Side-chain replacements in a minibinder designed against EngB

The site on the probable GTP-binding protein EngB posed the problem of gripping a chemically mixed surface. Loops and short stretches of helix placed prolines, glycines and alanines, which offer little side chain to hold, beside a flexible methionine and charged residues that are costly to strip of water. The binder was a helical protein of 65 residues. All structures and binding effects were obtained in silico, and none was measured.

Target sequence: MSDQTPQFGQTPSEAEPDAVALEAGRKLFAGECTFFHGTQRLDQLPPPMGVEIAFAGRSNVGKSTLVNALTGRKTLARASSQPGRTKQLNFFNLADQLVLVDMPGYGYAQAAKDVKEDWQGLMFSYLRGRPNLRRVMLLVDARVEFKASDIAVMELLDKAAVTFQLVVTKADAVKPTPLQRRVADVYAAARAHPAAHPHVFVTSSDTGSGIAELRAALAGLTD

Starting binder sequence: MSLREAIEKLYRVYLTRLKRLFEALDRARSFEEFERIRREIRELKEWYRRELRRIFEEYRKRRRR

In the starting model, the binder laid two helices across the target's Pro47–Met49 and Arg128–Pro131 segments. Each variant was made from, and compared with, the running best, initially the starting design.

1. The L52I variant, modelled in complex with the target, was seemingly a much weaker binder. Leu52, in binder helix 2, had rested against target Met49, whereas the isoleucine variant could not be placed reliably. Isoleucine is as hydrophobic as leucine but branches nearer the backbone, so it may have fitted the methionine or the helix less well. Leu52 was retained.

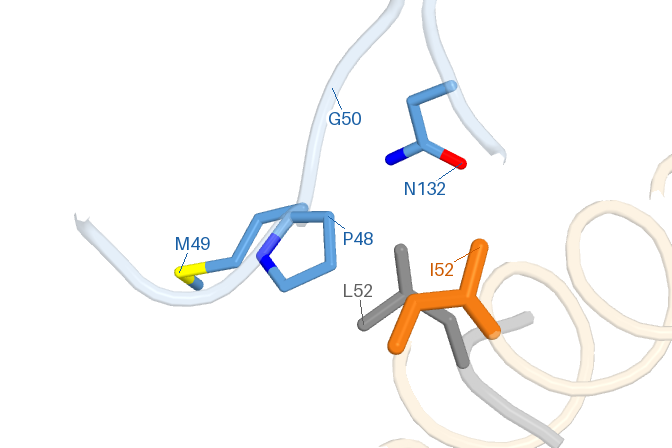
The L52I replacement near target Pro48, Met49, Gly50 and Asn132, with the old side chain in gray, the new one in orange and target residues in blue. Dashes in these pictures mark polar contacts in a single prediction; the description keeps to bonds found in a majority of the models.

2. Binding-wise, the variant combining F22W and Y48W was predicted to be severely impaired. Phe22 in binder helix 1 had contacted target Arg128, while Tyr48 in helix 2 had lain against target Pro48 and Pro131 and hydrogen-bonded to the Pro48 backbone. No dependable arrangement of the complex emerged with the tryptophans. The larger rings may have been hard to accommodate, but neither could be blamed individually, and both were discarded.

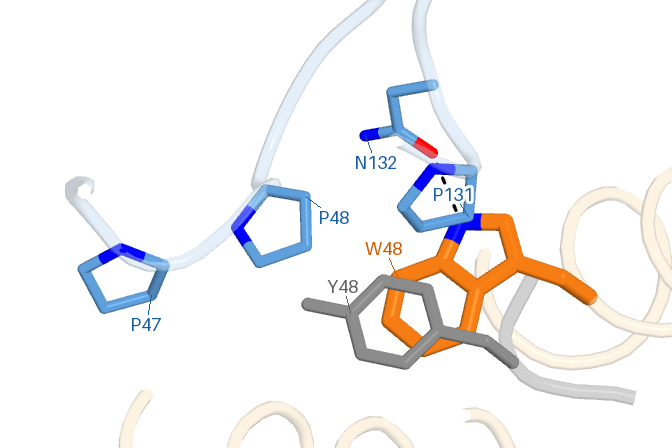
The Y48W replacement with target Pro47, Pro48, Pro131 and Asn132.

3. For L18A, relative to the running best, predicted binding improved. Leu18 in binder helix 1 had touched target Gly129; alanine made no persistent contact, and the binder shifted. Binder Tyr11 gave up target Pro47 and a hydrogen bond to Arg130, settling instead against Gly129 and Pro131. It also bonded to the Gly129 backbone, which binder Tyr14 ceased to do. Removing bulk opposite the glycine plausibly let the helix seat more favorably. L18A was carried forward.

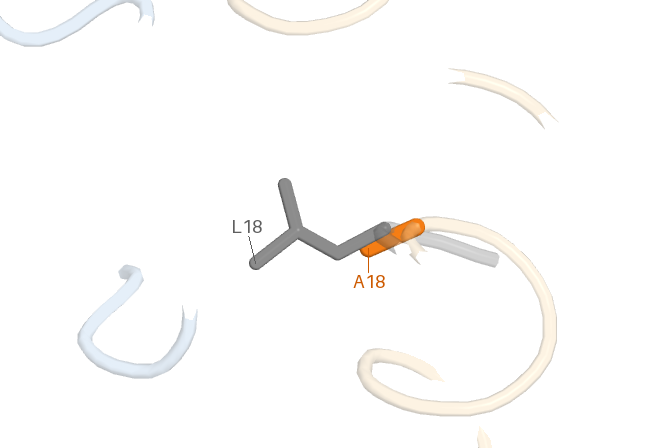
The L18A replacement, with the previous binder superimposed on the new pose.

4. The variant carrying Y11F and L25Q, both in helix 1, seemed no different as a binder when modelled with the target. Without its hydroxyl, binder residue 11 lost the bond to target Gly129 and moved onto the Leu45–Pro48 stretch. Binder residue 25 exchanged contact with target Lys159 for a hydrogen bond to Arg128. The pose shifted, bringing binder Leu15 and Lys19 against target Leu42, switching the hydrogen bond of binder Tyr14 from the Arg128 backbone to that of Gly129, and parting binder Phe22 from target Ala160. Gains and losses apparently balanced, and neither replacement was kept.

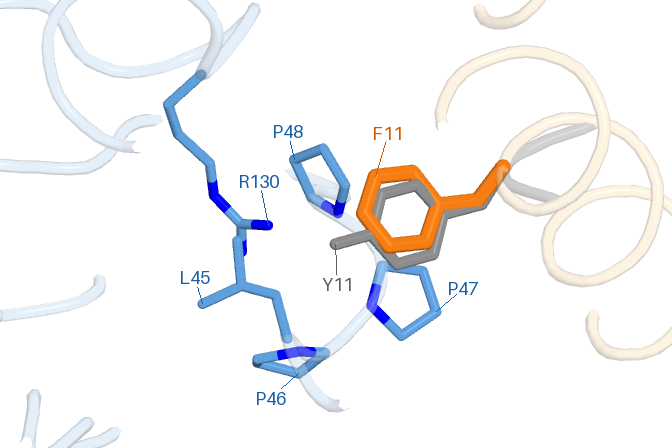
The Y11F replacement near target Leu45, Pro46, Pro47, Pro48 and Arg130, with the previous binder superimposed on the new pose.

5. In terms of predicted binding, the R4E variant was essentially unchanged. Arg4, near the start of binder helix 1, had only grazed target Pro47, and glutamate found no lasting partner. Tolerance of a charge reversal suggested that this peripheral position contributed little. Arg4 remained.

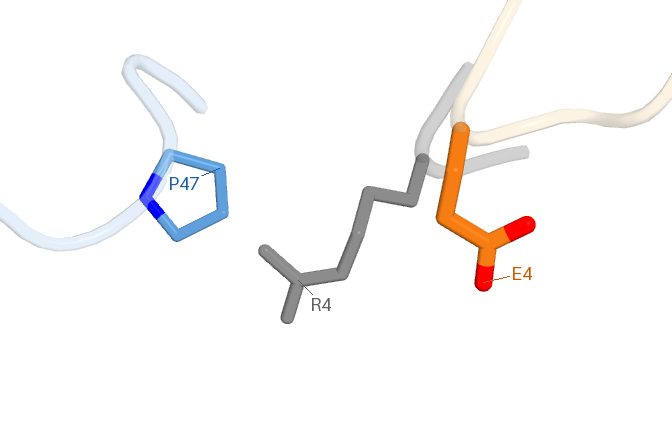
The R4E replacement beside target Pro47.

6. With Y14W and Y48F together, computed binding persisted at about the level of the running best. Binder Tyr14 had contacted target Gly129 and Pro131 and hydrogen-bonded to the Arg128 backbone; tryptophan kept only Pro131. Binder Phe48 lost the bond to the target Pro48 backbone but still covered Pro48 and Pro131. Elsewhere, binder Ile7 reached target Pro48, and binder Tyr11 no longer packed against Gly129. Aromatic faces pair well with proline rings, and preserving that pairing may have mattered more than the hydrogen bonds. The pair was not adopted.

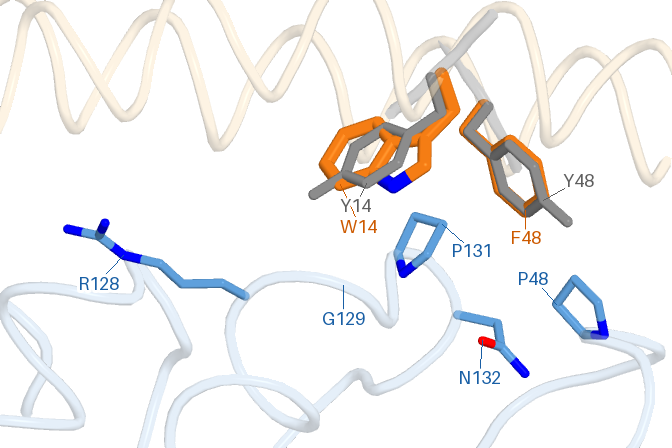
The Y14W and Y48F replacements with target Pro48, Arg128, Gly129, Pro131 and Asn132.

7. Modelled against the target, the R53K variant appeared to bind about as well as the running best. Arginine and lysine at this helix 2 position each made only glancing contact with target Asp223. The exchange preserved a long, positively charged side chain near the carboxylate, which probably explained the lack of effect. Arg53 stayed.

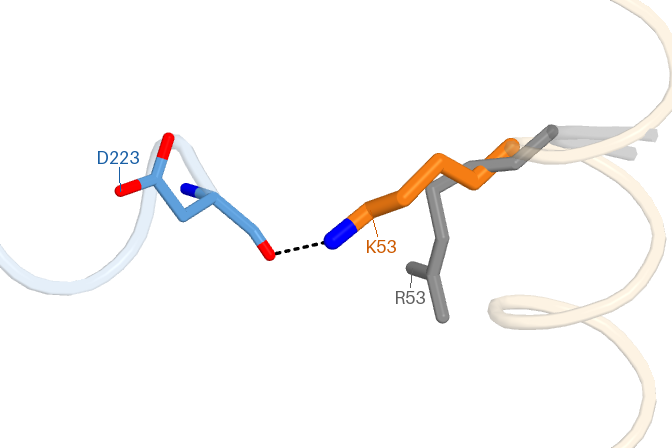
The R53K replacement beside target Asp223.

8. Binding-wise, the variant with Y14A and R38Q was computed to be greatly impaired. Alanine removed the helix 1 ring that had covered target Gly129 and Pro131, along with its bond to the Arg128 backbone. Glutamine shortened and neutralized a helix 2 side chain that had lain along target Ala161 and Pro194 and bonded to the Pro194 backbone. The variant had no trustworthy pose, and either loss, or both, could have been responsible. Neither replacement was retained.

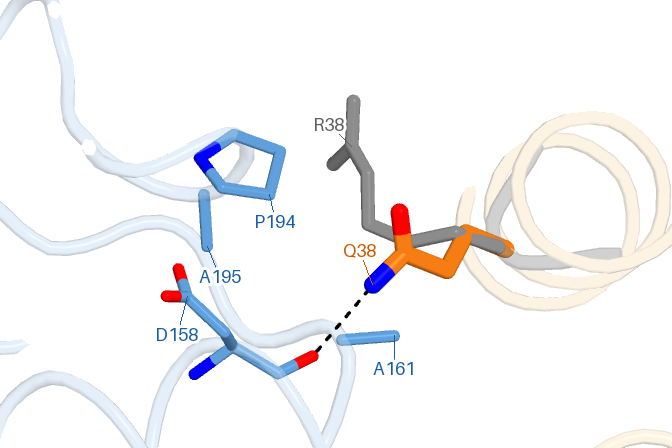
The R38Q replacement with target Asp158, Ala161, Pro194 and Ala195.

9. For F22Q with E35K, predicted binding deteriorated sharply relative to the running best. Binder Phe22 had spanned target Arg128, Ala160 and Ala161, whereas Glu35 in helix 2 had merely brushed target Pro194. The new complex could not be modelled with confidence. Exchanging a well-packed ring for a polar amide seemed the likelier cause, although the charge reversal could not be excluded. Both were dropped.

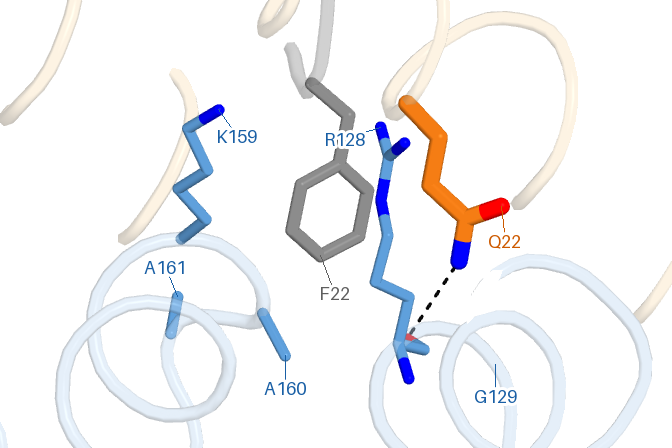
The F22Q replacement with target Arg128, Gly129, Lys159, Ala160 and Ala161.

10. The variant combining Y14W and F56K, modelled in complex with the target, was seemingly a stronger binder. Binder Trp14 lacked the tyrosine's bond to the target Arg128 backbone but covered both Gly129 and Pro131. In helix 2, Lys56 preserved the phenylalanine's contact with target Met49 and added a hydrogen bond to its backbone, as suits a hydrocarbon chain tipped with an amine. Binder Arg53 also came to rest on target Asp223. Because Y14W had brought no gain in variant 6, Lys56 was a plausible contributor, but neither replacement was tested alone. Both joined L18A in the running best.

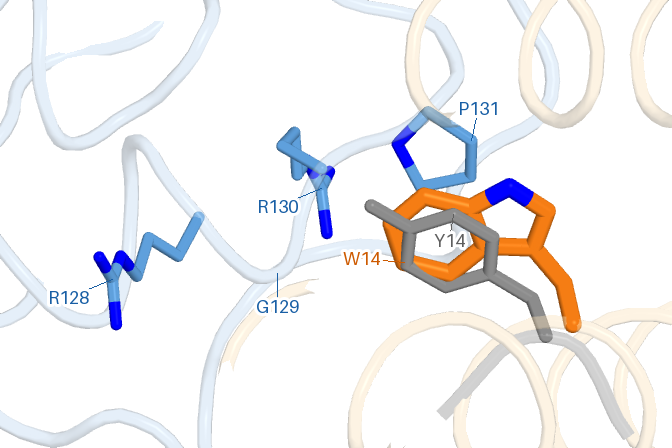
The Y14W replacement with target Arg128, Gly129, Arg130 and Pro131.

11. In predicted binding, the F22I variant was heavily impaired. Isoleucine in binder helix 1 still met target Arg128 but no longer reached Ala160 or Ala161. The losses extended to helix 2, where Arg38 stopped packing against target Pro194, Ile41 left target Ala161, and Lys45 lost its bond to the Ala161 backbone. A new bond from binder Trp14 to the target Gly129 backbone did not compensate. This single replacement suggested that hydrophobicity was insufficient at position 22, and that the reach and flatness of the phenyl ring supported the neighboring contacts. Phe22 was kept.

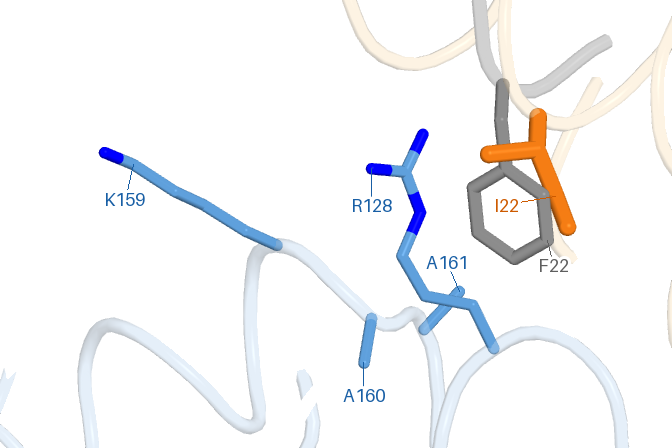
The F22I replacement with target Arg128, Lys159, Ala160 and Ala161.

12. With I7V, modelled binding remained much like that of the running best. Ile7 in binder helix 1 had contacted target Met49, and valine touched both Met49 and Pro48. The smaller branched side chain apparently served equally well, and the added contact brought no evident benefit. The replacement was not carried forward.

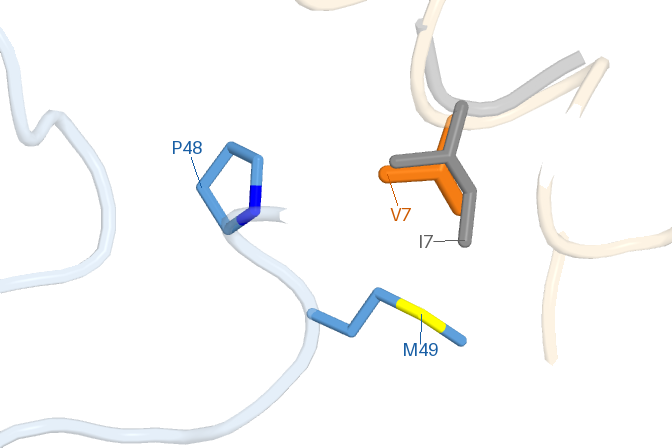
The I7V replacement beside target Pro48 and Met49.

13. The variant bearing F31V and Y48V, both in helix 2, appeared a weaker binder in the modelled complex. Binder residue 31 lost a marginal contact with target Pro194. Binder Val48 still reached target Pro131 but neither packed against Pro48 nor bonded to its backbone. Binder Ile7 gained contact with that proline and binder Trp14 bonded to the target Gly129 backbone, without making up the deficit. Loss of the ring bridging the two target segments was the more probable cause, though it was not isolated. The running best stood.

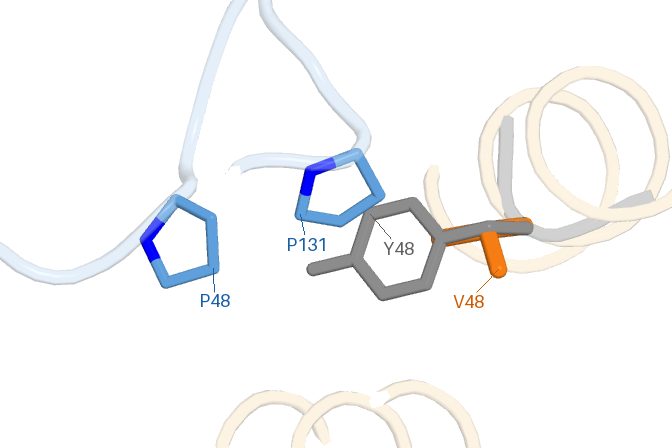
The Y48V replacement with target Pro48 and Pro131.

14. Binding-wise, the R49M variant was predicted to be about the same. Arg49 in binder helix 2 had formed a salt bridge with target Asp223 while lying against the like-charged target Arg134. Methionine gave up both and contacted target Asn132. Removing an attraction together with a repulsion may have left little net change. Arg49 was retained.

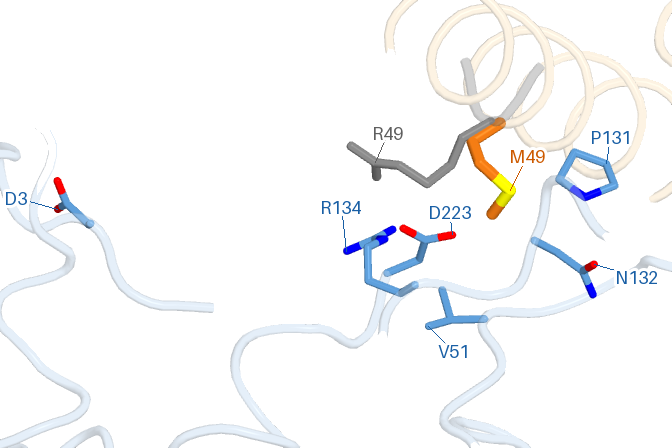
The R49M replacement with target residues including Pro131, Asn132, Arg134 and Asp223.

15. For Y11F alone, expected binding persisted roughly unchanged relative to the running best. Phenylalanine in binder helix 1 lost the hydrogen bond to the target Gly129 backbone but stayed against Pro48 and Pro131. In agreement with variant 4, the hydroxyl seemed dispensable, perhaps because its bond only repaid the cost of leaving water. Tyr11 remained.

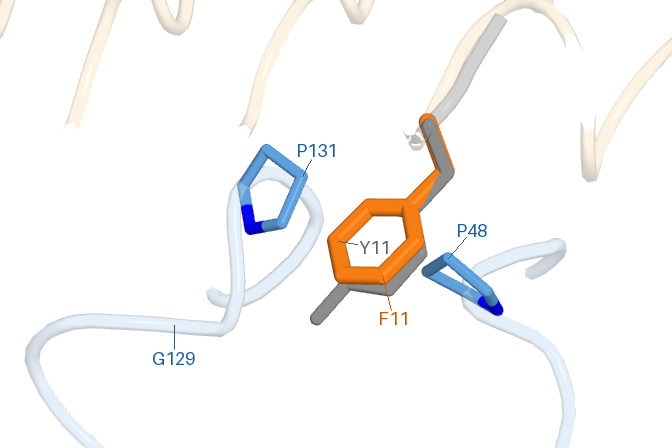
The Y11F replacement with target Pro48, Gly129 and Pro131.

The best design overall was variant 10, which carried Y14W, L18A and F56K. Its interface was modelled with confidence, and it was predicted to bind far better than the starting design.

Final binder sequence: MSLREAIEKLYRVWLTRAKRLFEALDRARSFEEFERIRREIRELKEWYRRELRRIKEEYRKRRRR

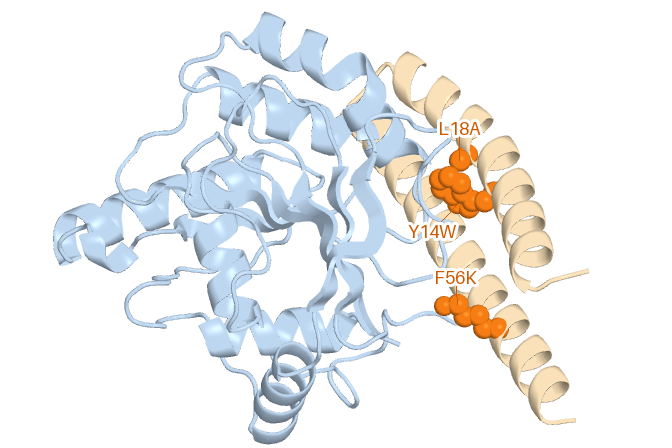
The whole final complex, with the target in pale blue, the binder in pale orange and the side chains that differ from the start as orange spheres.

Taken together, the predictions favored aromatic rings at binder positions 11, 14 and 48, gathered around target Pro48, Gly129 and Pro131, with individual tyrosine hydroxyls seemingly optional. They favored phenylalanine at binder position 22, across target Arg128, Ala160 and Ala161, and the small alanine over leucine at position 18. Around target Met49, the preferred binder residues were leucine at 52, isoleucine or valine at 7 and, in combination with Trp14, lysine at 56. Binder Arg38 and Lys45 supplied long hydrogen-bond donors to the target backbone, and binder Asp26 paired with target Arg128, although their separate contributions were not established. Binder positions 4, 49 and 53 tolerated the replacements tried.

The predictions argued most directly against isoleucine at binder position 22 or 52. On the weaker evidence of paired replacements, they also disfavored enlarging both 22 and 48 to tryptophan, making 22 polar, shrinking 48 to valine, and shortening 14 and 38 together.